# Nanobody mutations at the surface of a group 1 truncated hemoglobin

Target, a group 1 truncated hemoglobin from Pseudomonadota: MTTLFEKIGGQASVNAAIDPFYRRVLGDPYVSRFFEGVDMVKQAEKQRTFLTMAFGGPHNYSGLDMRKGHKHLVHEMGLNGTHFDHILAHLRSTLAGLGVGEALIAEVVAVAESTRADVLDL

Starting nanobody: QVQLQESGGGLVQPGGSLRLSCAASGSLFSDTDMGWYRQDPGKGRELVALITSDGSLDYAGSVKGRFTISRDNAKNTVYLEMSSLKPEDTAVYYCNALEWKNKPYFKNFWGQGTQVTVSS

The two are predicted to dock like this:
Amino acid sequence: MTTLFEKIGGQASVNAAIDPFYRRVLGDPYVSRFFEGVDMVKQAEKQRTFLTMAFGGPHNYSGLDMRKGHKHLVHEMGLNGTHFDHILAHLRSTLAGLGVGEALIAEVVAVAESTRADVLDL
Amino acid sequence: QVQLQESGGGLVQPGGSLRLSCAASGSLFSDTDMGWYRQDPGKGRELVALITSDGSLDYAGSVKGRFTISRDNAKNTVYLEMSSLKPEDTAVYYCNALEWKNKPYFKNFWGQGTQVTVSS
Repeated sequence: MTTLFEKIGGQASVNAAIDPFYRRVLGDPYVSRFFEGVDMVKQAEKQRTFLTMAFGGPHNYSGLDMRKGHKHLVHEMGLNGTHFDHILAHLRSTLAGLGVGEALIAEVVAVAESTRADVLDL
Repeated sequence: QVQLQESGGGLVQPGGSLRLSCAASGSLFSDTDMGWYRQDPGKGRELVALITSDGSLDYAGSVKGRFTISRDNAKNTVYLEMSSLKPEDTAVYYCNALEWKNKPYFKNFWGQGTQVTVSS
């Protein structure tokens, strides 16, 4: 049985998605403010790990670590579901720009969607 | 610090062409990712075209095949060649410079914007 990770191109596709994803996110003033003051070197590695998970790859995802890492964004900076939706839209656009088919994009976005409660401290 | 100044906007008929320029001053231009974004009144700012410091390109689907981004590091300038222009390309176009990769913090710089209007 071919996994999502294998279908989408494995780690190479994750690596290819990181930079264009961040460029879209950081270029969107509605959401880029949540990355002000963030150590972008450390953040890039966390996003590689997150995208690997979203692409169906090997991961050690922790919902508690995700919740802990976003708690101040939610409660002090106003991170909400609309911001989450913007991030998912950027993920969709990034994958489309890389030539990923709509069915695979939907699967990736569904995995990313499953983290909503942890990200938003729900 | 990078300061950005756009030029080249204006009124053009459908099917026409324009060349936008963005002159960068201050910091080292060749280490930044440069891009063009556009915005209609009351809407969000959307990516049009991006050229990375290492030369990789990313285009919005709506402009692929019609727009070309390029950079001239000797002149600290990025260009957007726009052809086959449509009324839906009407917007304020903003130049963007982004320092982020291999940096401890991102820095995001915007120009003042230049109006492009496509109408008969």

The site runs from a helix bearing target Asp19, Arg23 and Arg24, past a largely hydrophobic patch around Leu26, Phe35 and Met40, to the loop spanning Glu36 to Asp39. At the start, binder Asp33 and Asp58 form salt bridges with target Arg23 and Arg24, respectively, while CDR3 covers the patch and loop. Numbering is sequential along each chain and follows no antibody scheme.

All structures and binding effects described here are computed predictions, not laboratory measurements.

## Round 1: T52D/D58R/L98F/P104D

With T52D/D58R/L98F/P104D, predicted affinity falls sharply from that of the starting design. The variant cannot be placed reliably, so only the old contacts are known: binder Thr52 and Leu98 lie against target Arg23, Asp58 pairs with Arg24, and Pro104 makes a backbone hydrogen bond with Met40. D58R puts a positive charge beside a target arginine, a plausible source of repulsion, although any of the four mutations could contribute. The start remains the running best.

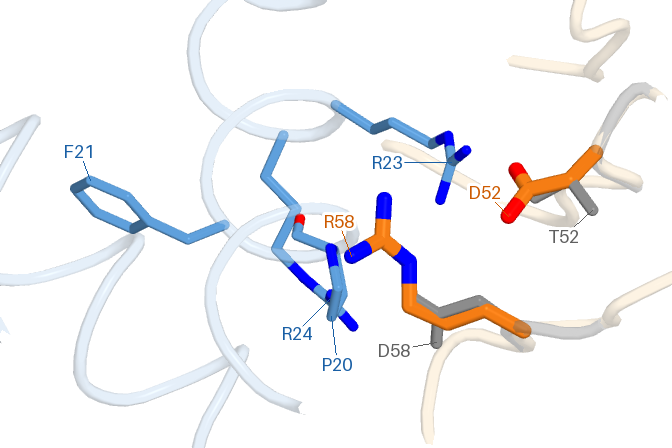
D58R and T52D laid onto the earlier pose near target Pro20, Arg23 and Arg24, with old side chains gray, new ones orange and target residues blue. The close-ups each come from a single predicted structure, whose polar contacts are dashed; the description keeps to bonds found in a majority of the models.

## Round 2: D31N/S53I/P104K/Y105F

D31N/S53I/P104K/Y105F is predicted to stabilize the complex and becomes the running best. In CDR3, Lys104 keeps the backbone bond to target Met40 and adds a salt bridge with Asp39, which proline cannot offer. Binder Phe105 covers target Gly37 to Asp39 as tyrosine did, while Trp100 trades Asp19, Tyr22 and Arg23 for Met40. Binder positions 31 and 53 make no lasting contact, so the new charge pair is the likeliest contributor, though it is not tested alone.

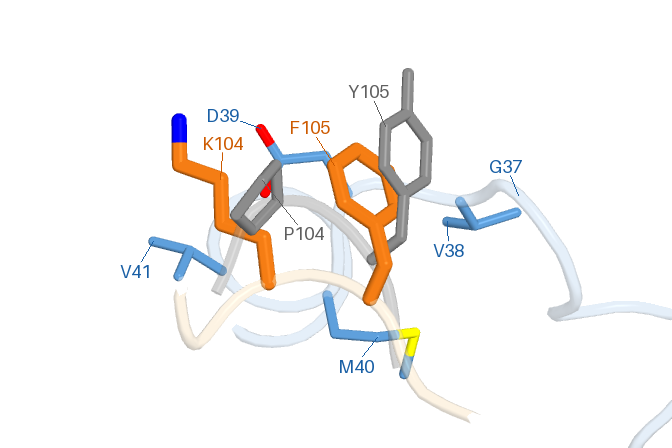
P104K and Y105F beside target Gly37, Val38, Asp39, Met40 and Val41.

## Round 3: D33R/D58G/W100T/F106M

The predicted effect of D33R/D58G/W100T/F106M is strongly negative, and the running best stands. No dependable binding geometry emerges. The mutations remove the acidic partners of target Arg23 and Arg24, along with the aromatic rings resting on Leu26 and Met40. Charge pairing and hydrophobic burial probably both suffer.

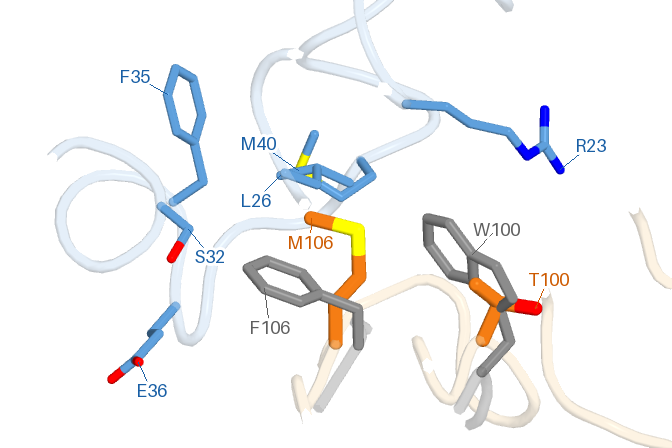
F106M and W100T overlaid on the earlier pose, with target Arg23, Leu26, Phe35 and Met40.

## Round 4: L28I/L50D/S56K/K103R

With L28I/L50D/S56K/K103R, predicted affinity rises, and all four mutations carry forward. In CDR2, Leu50 only rests against target Arg23, whereas Asp50 also forms a salt bridge, taking over that role from binder Asp33. Binder Tyr37 and Asn96 gain hydrogen bonds to the same arginine, while Thr52 loses contact. This polar surround plausibly suits the guanidinium group better than a leucine does.

The other mutations show little direct involvement. Binder Lys56 grazes target Asp19, Arg103 brushes Val41 as lysine did, and Ile28 has no regular partner.

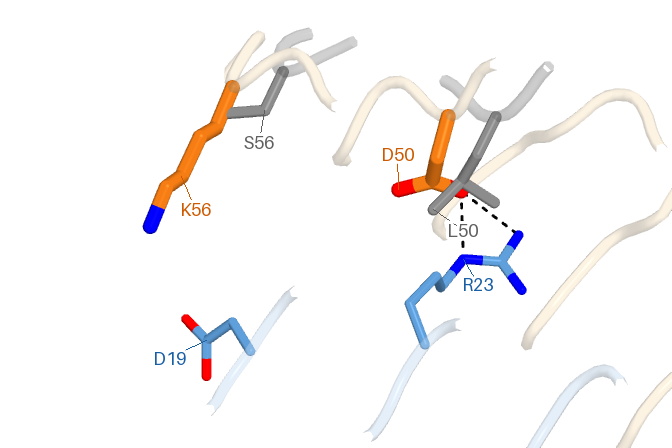
L50D and S56K with target Asp19 and Arg23.

## Round 5: D50Q/N96Q/L98W/F105V

D50Q/N96Q/L98W/F105V makes the modelled interaction much weaker and is dropped. The new contacts are uncertain, but the old ones suggest a cause. Around target Arg23, binder position 50 loses its charge, the hydrogen-bonding side chain at 96 lengthens, and 98 becomes much bulkier. F105V also removes the ring lying along the target loop.

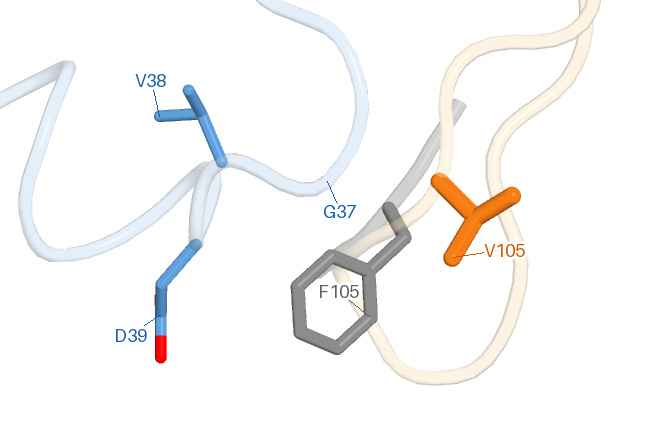
F105V next to target Gly37, Val38 and Asp39.

## Round 6: D50L/D54G

For D50L/D54G, predicted affinity is lower, leaving the running best in place. Binder Leu50 still touches target Arg23, but the salt bridge from this position goes, as do the hydrogen bonds that Tyr37 and Asn96 gained in round 4. Binder Asp33 resumes its bridge, apparently without making up the difference. Since position 54 has no stable contact in either form, this is the clearest evidence for aspartate at 50, although Gly54 could affect loop shape.

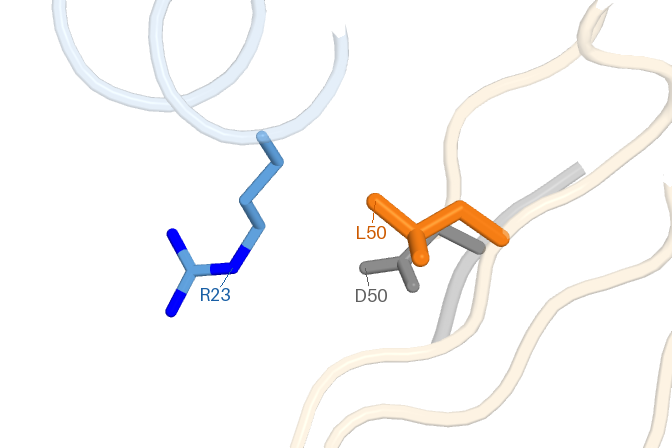
D50L beside target Arg23.

## Round 7: D50W/W100V/K104S/F105Y

D50W/W100V/K104S/F105Y is predicted to destabilize the complex severely and is not kept. Its placement on the target is unresolved. The binder gives up the side chains that bridge to target Arg23 and Asp39, and valine offers Leu26 and Met40 much less surface than tryptophan. These losses seem likelier causes than Tyr105, which fits against the loop in the starting design.

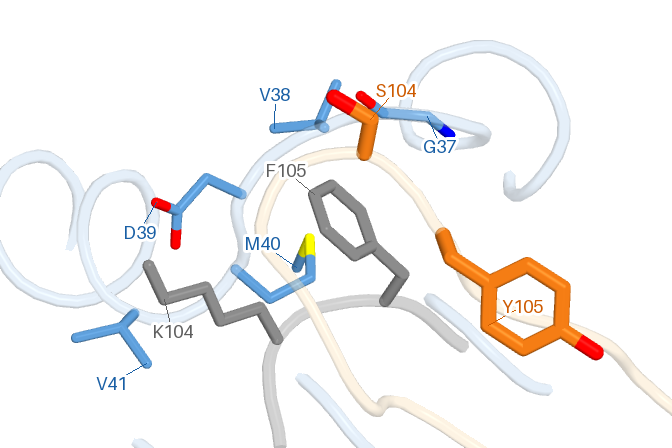
K104S and F105Y superimposed on the earlier pose, along target Gly37 to Val41.

## Round 8: D33E/N96D

D33E/N96D has a negative predicted effect, so neither mutation is retained. Binder position 33 goes from a marginal contact with target Arg23 to a salt bridge, and position 96 from a hydrogen bond to a salt bridge. Meanwhile, binder Asn108 loses its hydrogen bond to the target Leu26 backbone, and Asp58 leaves Pro20. With Asp50 already present, the added carboxylates may repel one another or cost more to strip of water than they repay.

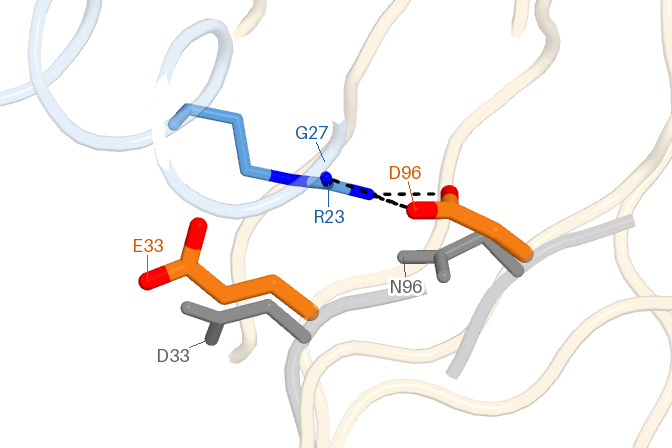
N96D and D33E with target Arg23 and Gly27.

## Round 9: G35D/L98D/K104F/F106T

With G35D/L98D/K104F/F106T, the modelled interaction gets far weaker, and the running best is unchanged. There is no trustworthy structure to interpret. Binder Leu98 and Phe106 both contact target Leu26 beforehand, so polar replacements probably cover the patch poorly. K104F also removes the charge facing target Asp39, and G35D adds another acid near Arg23.

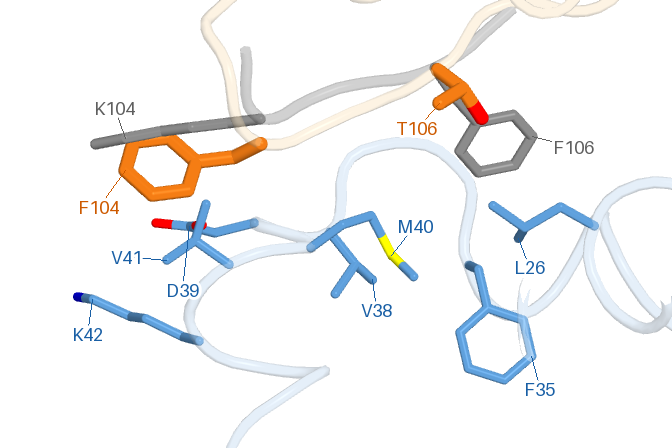
K104F and F106T set on the earlier pose, near target Leu26, Phe35, Asp39 and Met40.

## Round 10: G35L/Y59L/N96D/F105W

G35L/Y59L/N96D/F105W gives a much lower predicted affinity and is set aside. Binder Leu35 presses on target Arg23, which glycine only skimmed, while position 96 and Tyr37 lose their hydrogen bonds to that arginine. Tyr37 bonds instead to the target backbone at Arg24 and Gly27. The added bulk may disrupt the polar network, although N96D, also present in round 8, could share the blame. Binder Trp105 keeps the same loop contacts, and position 59 loses only faint ones.

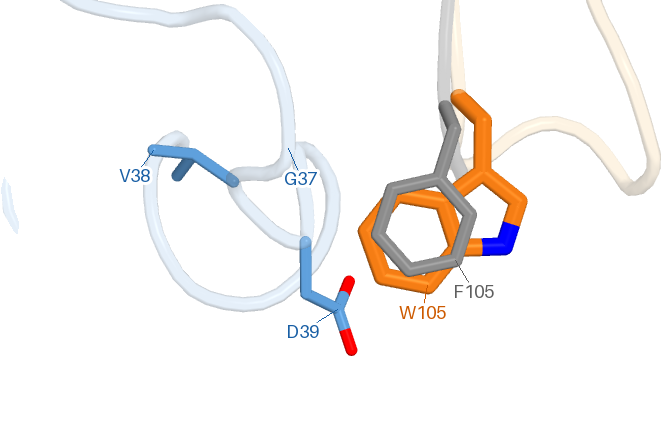
F105W against target Gly37, Val38 and Asp39.

## Round 11: N102G/F106I

With N102G/F106I, the modelled interaction gets stronger, giving a new running best. Binder Phe106 had occupied the patch formed by target Leu26, Ser32, Phe35 and Glu36, yet Ile106 hardly reaches Glu36.

The pose shifts, and CDR3 slides along by one residue. Binder Phe105 now fills the patch and makes backbone hydrogen bonds with target Gly37 and Val38, against which Lys104 also lies. Binder Arg103 inherits the salt bridge to Asp39 and the backbone bond to Met40. In this design, binder Lys56 also pairs with target Asp19.

Gly102 has no persistent contact, but its flexibility may permit the new register. The two mutations are not tested separately.

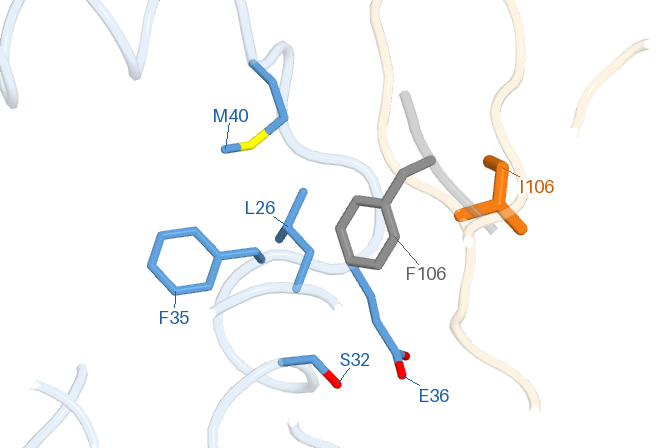
F106I with target Leu26, Ser32, Phe35, Glu36 and Met40.

## Round 12: L98F/R103Q/I106D/N108I

After L98F/R103Q/I106D/N108I, predicted affinity falls steeply, and the running best holds. The variant has no well-defined pose. Glutamine at binder 103 cannot form a salt bridge with target Asp39, and isoleucine lacks the amide of Asn108, a residue that hydrogen-bonds to target Ser32 and the Leu26 backbone. Binder Phe98 may also crowd Arg23, but the individual costs cannot be separated.

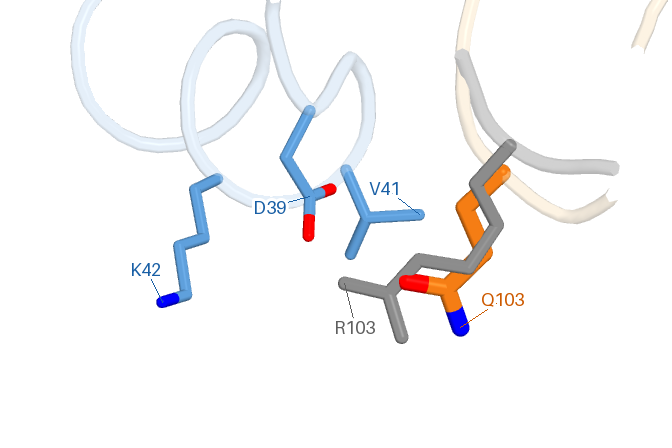
R103Q near target Asp39, Val41 and Lys42.

## Round 13: D50L/K56G/R103K/N108Q

D50L/K56G/R103K/N108Q is predicted to destabilize the complex and goes no further. Binder positions 50, 56 and 103 lose their salt bridges to target Arg23, Asp19 and Asp39, respectively, even though Lys103 remains positive and keeps its backbone bond. As in round 6, Asp33 pairs with Arg23 while Tyr37 and Asn96 let go. Binder Gln108 preserves the hydrogen bonds of asparagine and also reaches target Pro29, so the lost charge pairs are the more likely cause.

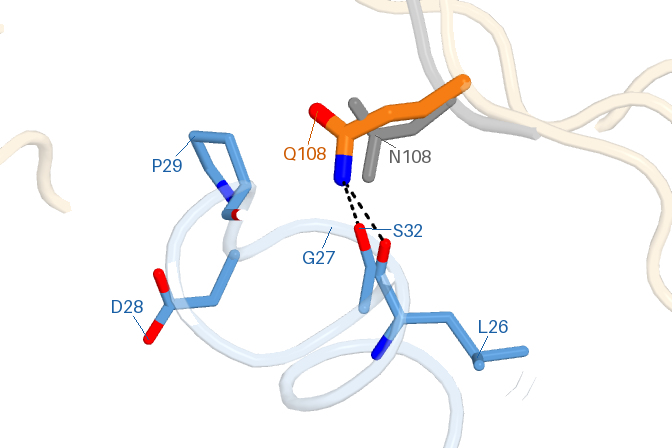
N108Q among target Leu26, Gly27, Asp28, Pro29 and Ser32.

## Round 14: N96G/K104R/F105L/I106L

N96G/K104R/F105L/I106L has a large negative predicted effect and is discarded. Its contacts cannot be assigned with confidence. Gly96 has no side chain to offer target Arg23, and Leu105 puts a smaller, nonaromatic group where phenylalanine fills the patch. Both look more disruptive than the conservative exchanges at binder 104 and 106.

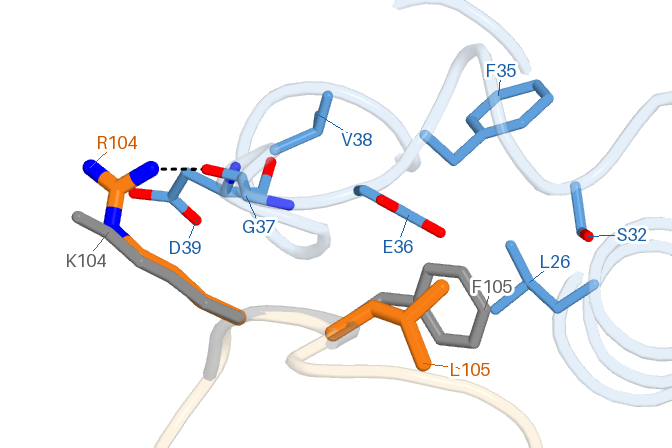
F105L and K104R with target Leu26, Ser32 and Phe35 to Asp39.

## Round 15: N31D/D50L/R103K/I106F

For N31D/D50L/R103K/I106F, predicted affinity is far lower than that of the running best. Binder Leu50 and Lys103 again lack the bridges to target Arg23 and Asp39, and renewed bridges from binder Asp33 and Asp58 apparently do not compensate. Restored Phe106 stays at the edge near target Glu36 without reclaiming the patch, while Phe105 loses Met40. Binder position 31 still has no steady partner. The contacts do not clearly explain why the drop exceeds that of round 13.

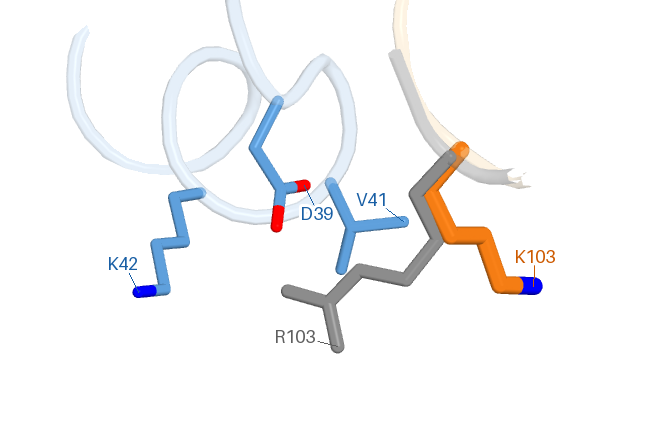
R103K beside target Asp39, Val41 and Lys42.

## The final design

The best design overall comes from round 11 and carries L28I/D31N/L50D/S53I/S56K/N102G/K103R/P104K/Y105F/F106I, accumulated in rounds 2, 4 and 11. Its predicted affinity is much higher than that of the start, and its interface is modelled with moderate confidence.

Final nanobody: QVQLQESGGGLVQPGGSLRLSCAASGSIFSNTDMGWYRQDPGKGRELVADITIDGKLDYAGSVKGRFTISRDNAKNTVYLEMSSLKPEDTAVYYCNALEWKGRKFIKNFWGQGTQVTVSS

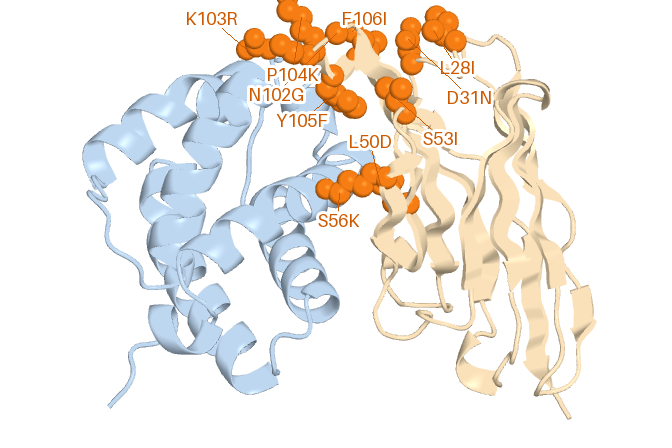
The whole final complex, with the target pale blue, the binder pale orange and side chains that differ from the start as orange spheres.

## What this target wants

The predictions favor a polar surround for target Arg23, with aspartate at binder 50 supported by hydrogen bonds from Tyr37 and Asn96. Target Asp39 suits a positive side chain that can reach it, which in the final register is arginine at 103 in preference to lysine. Binder Lys56 similarly complements target Asp19.

The patch around target Leu26, Phe35 and Met40 holds a phenylalanine in every running best, finally binder Phe105, with Leu98 and Trp100 alongside. CDR3 backbone bonds to target Gly37, Val38 and Met40 complete the fit, together with an amide at binder 108 and possibly the flexibility of Gly102.

The predictions disfavor designs that remove the charge at binder 50, crowd target Arg23 with more acids or bulk, or leave the patch to small or polar side chains. Because every round combines mutations, these preferences are inferred from recurring patterns and are less certain for any single position.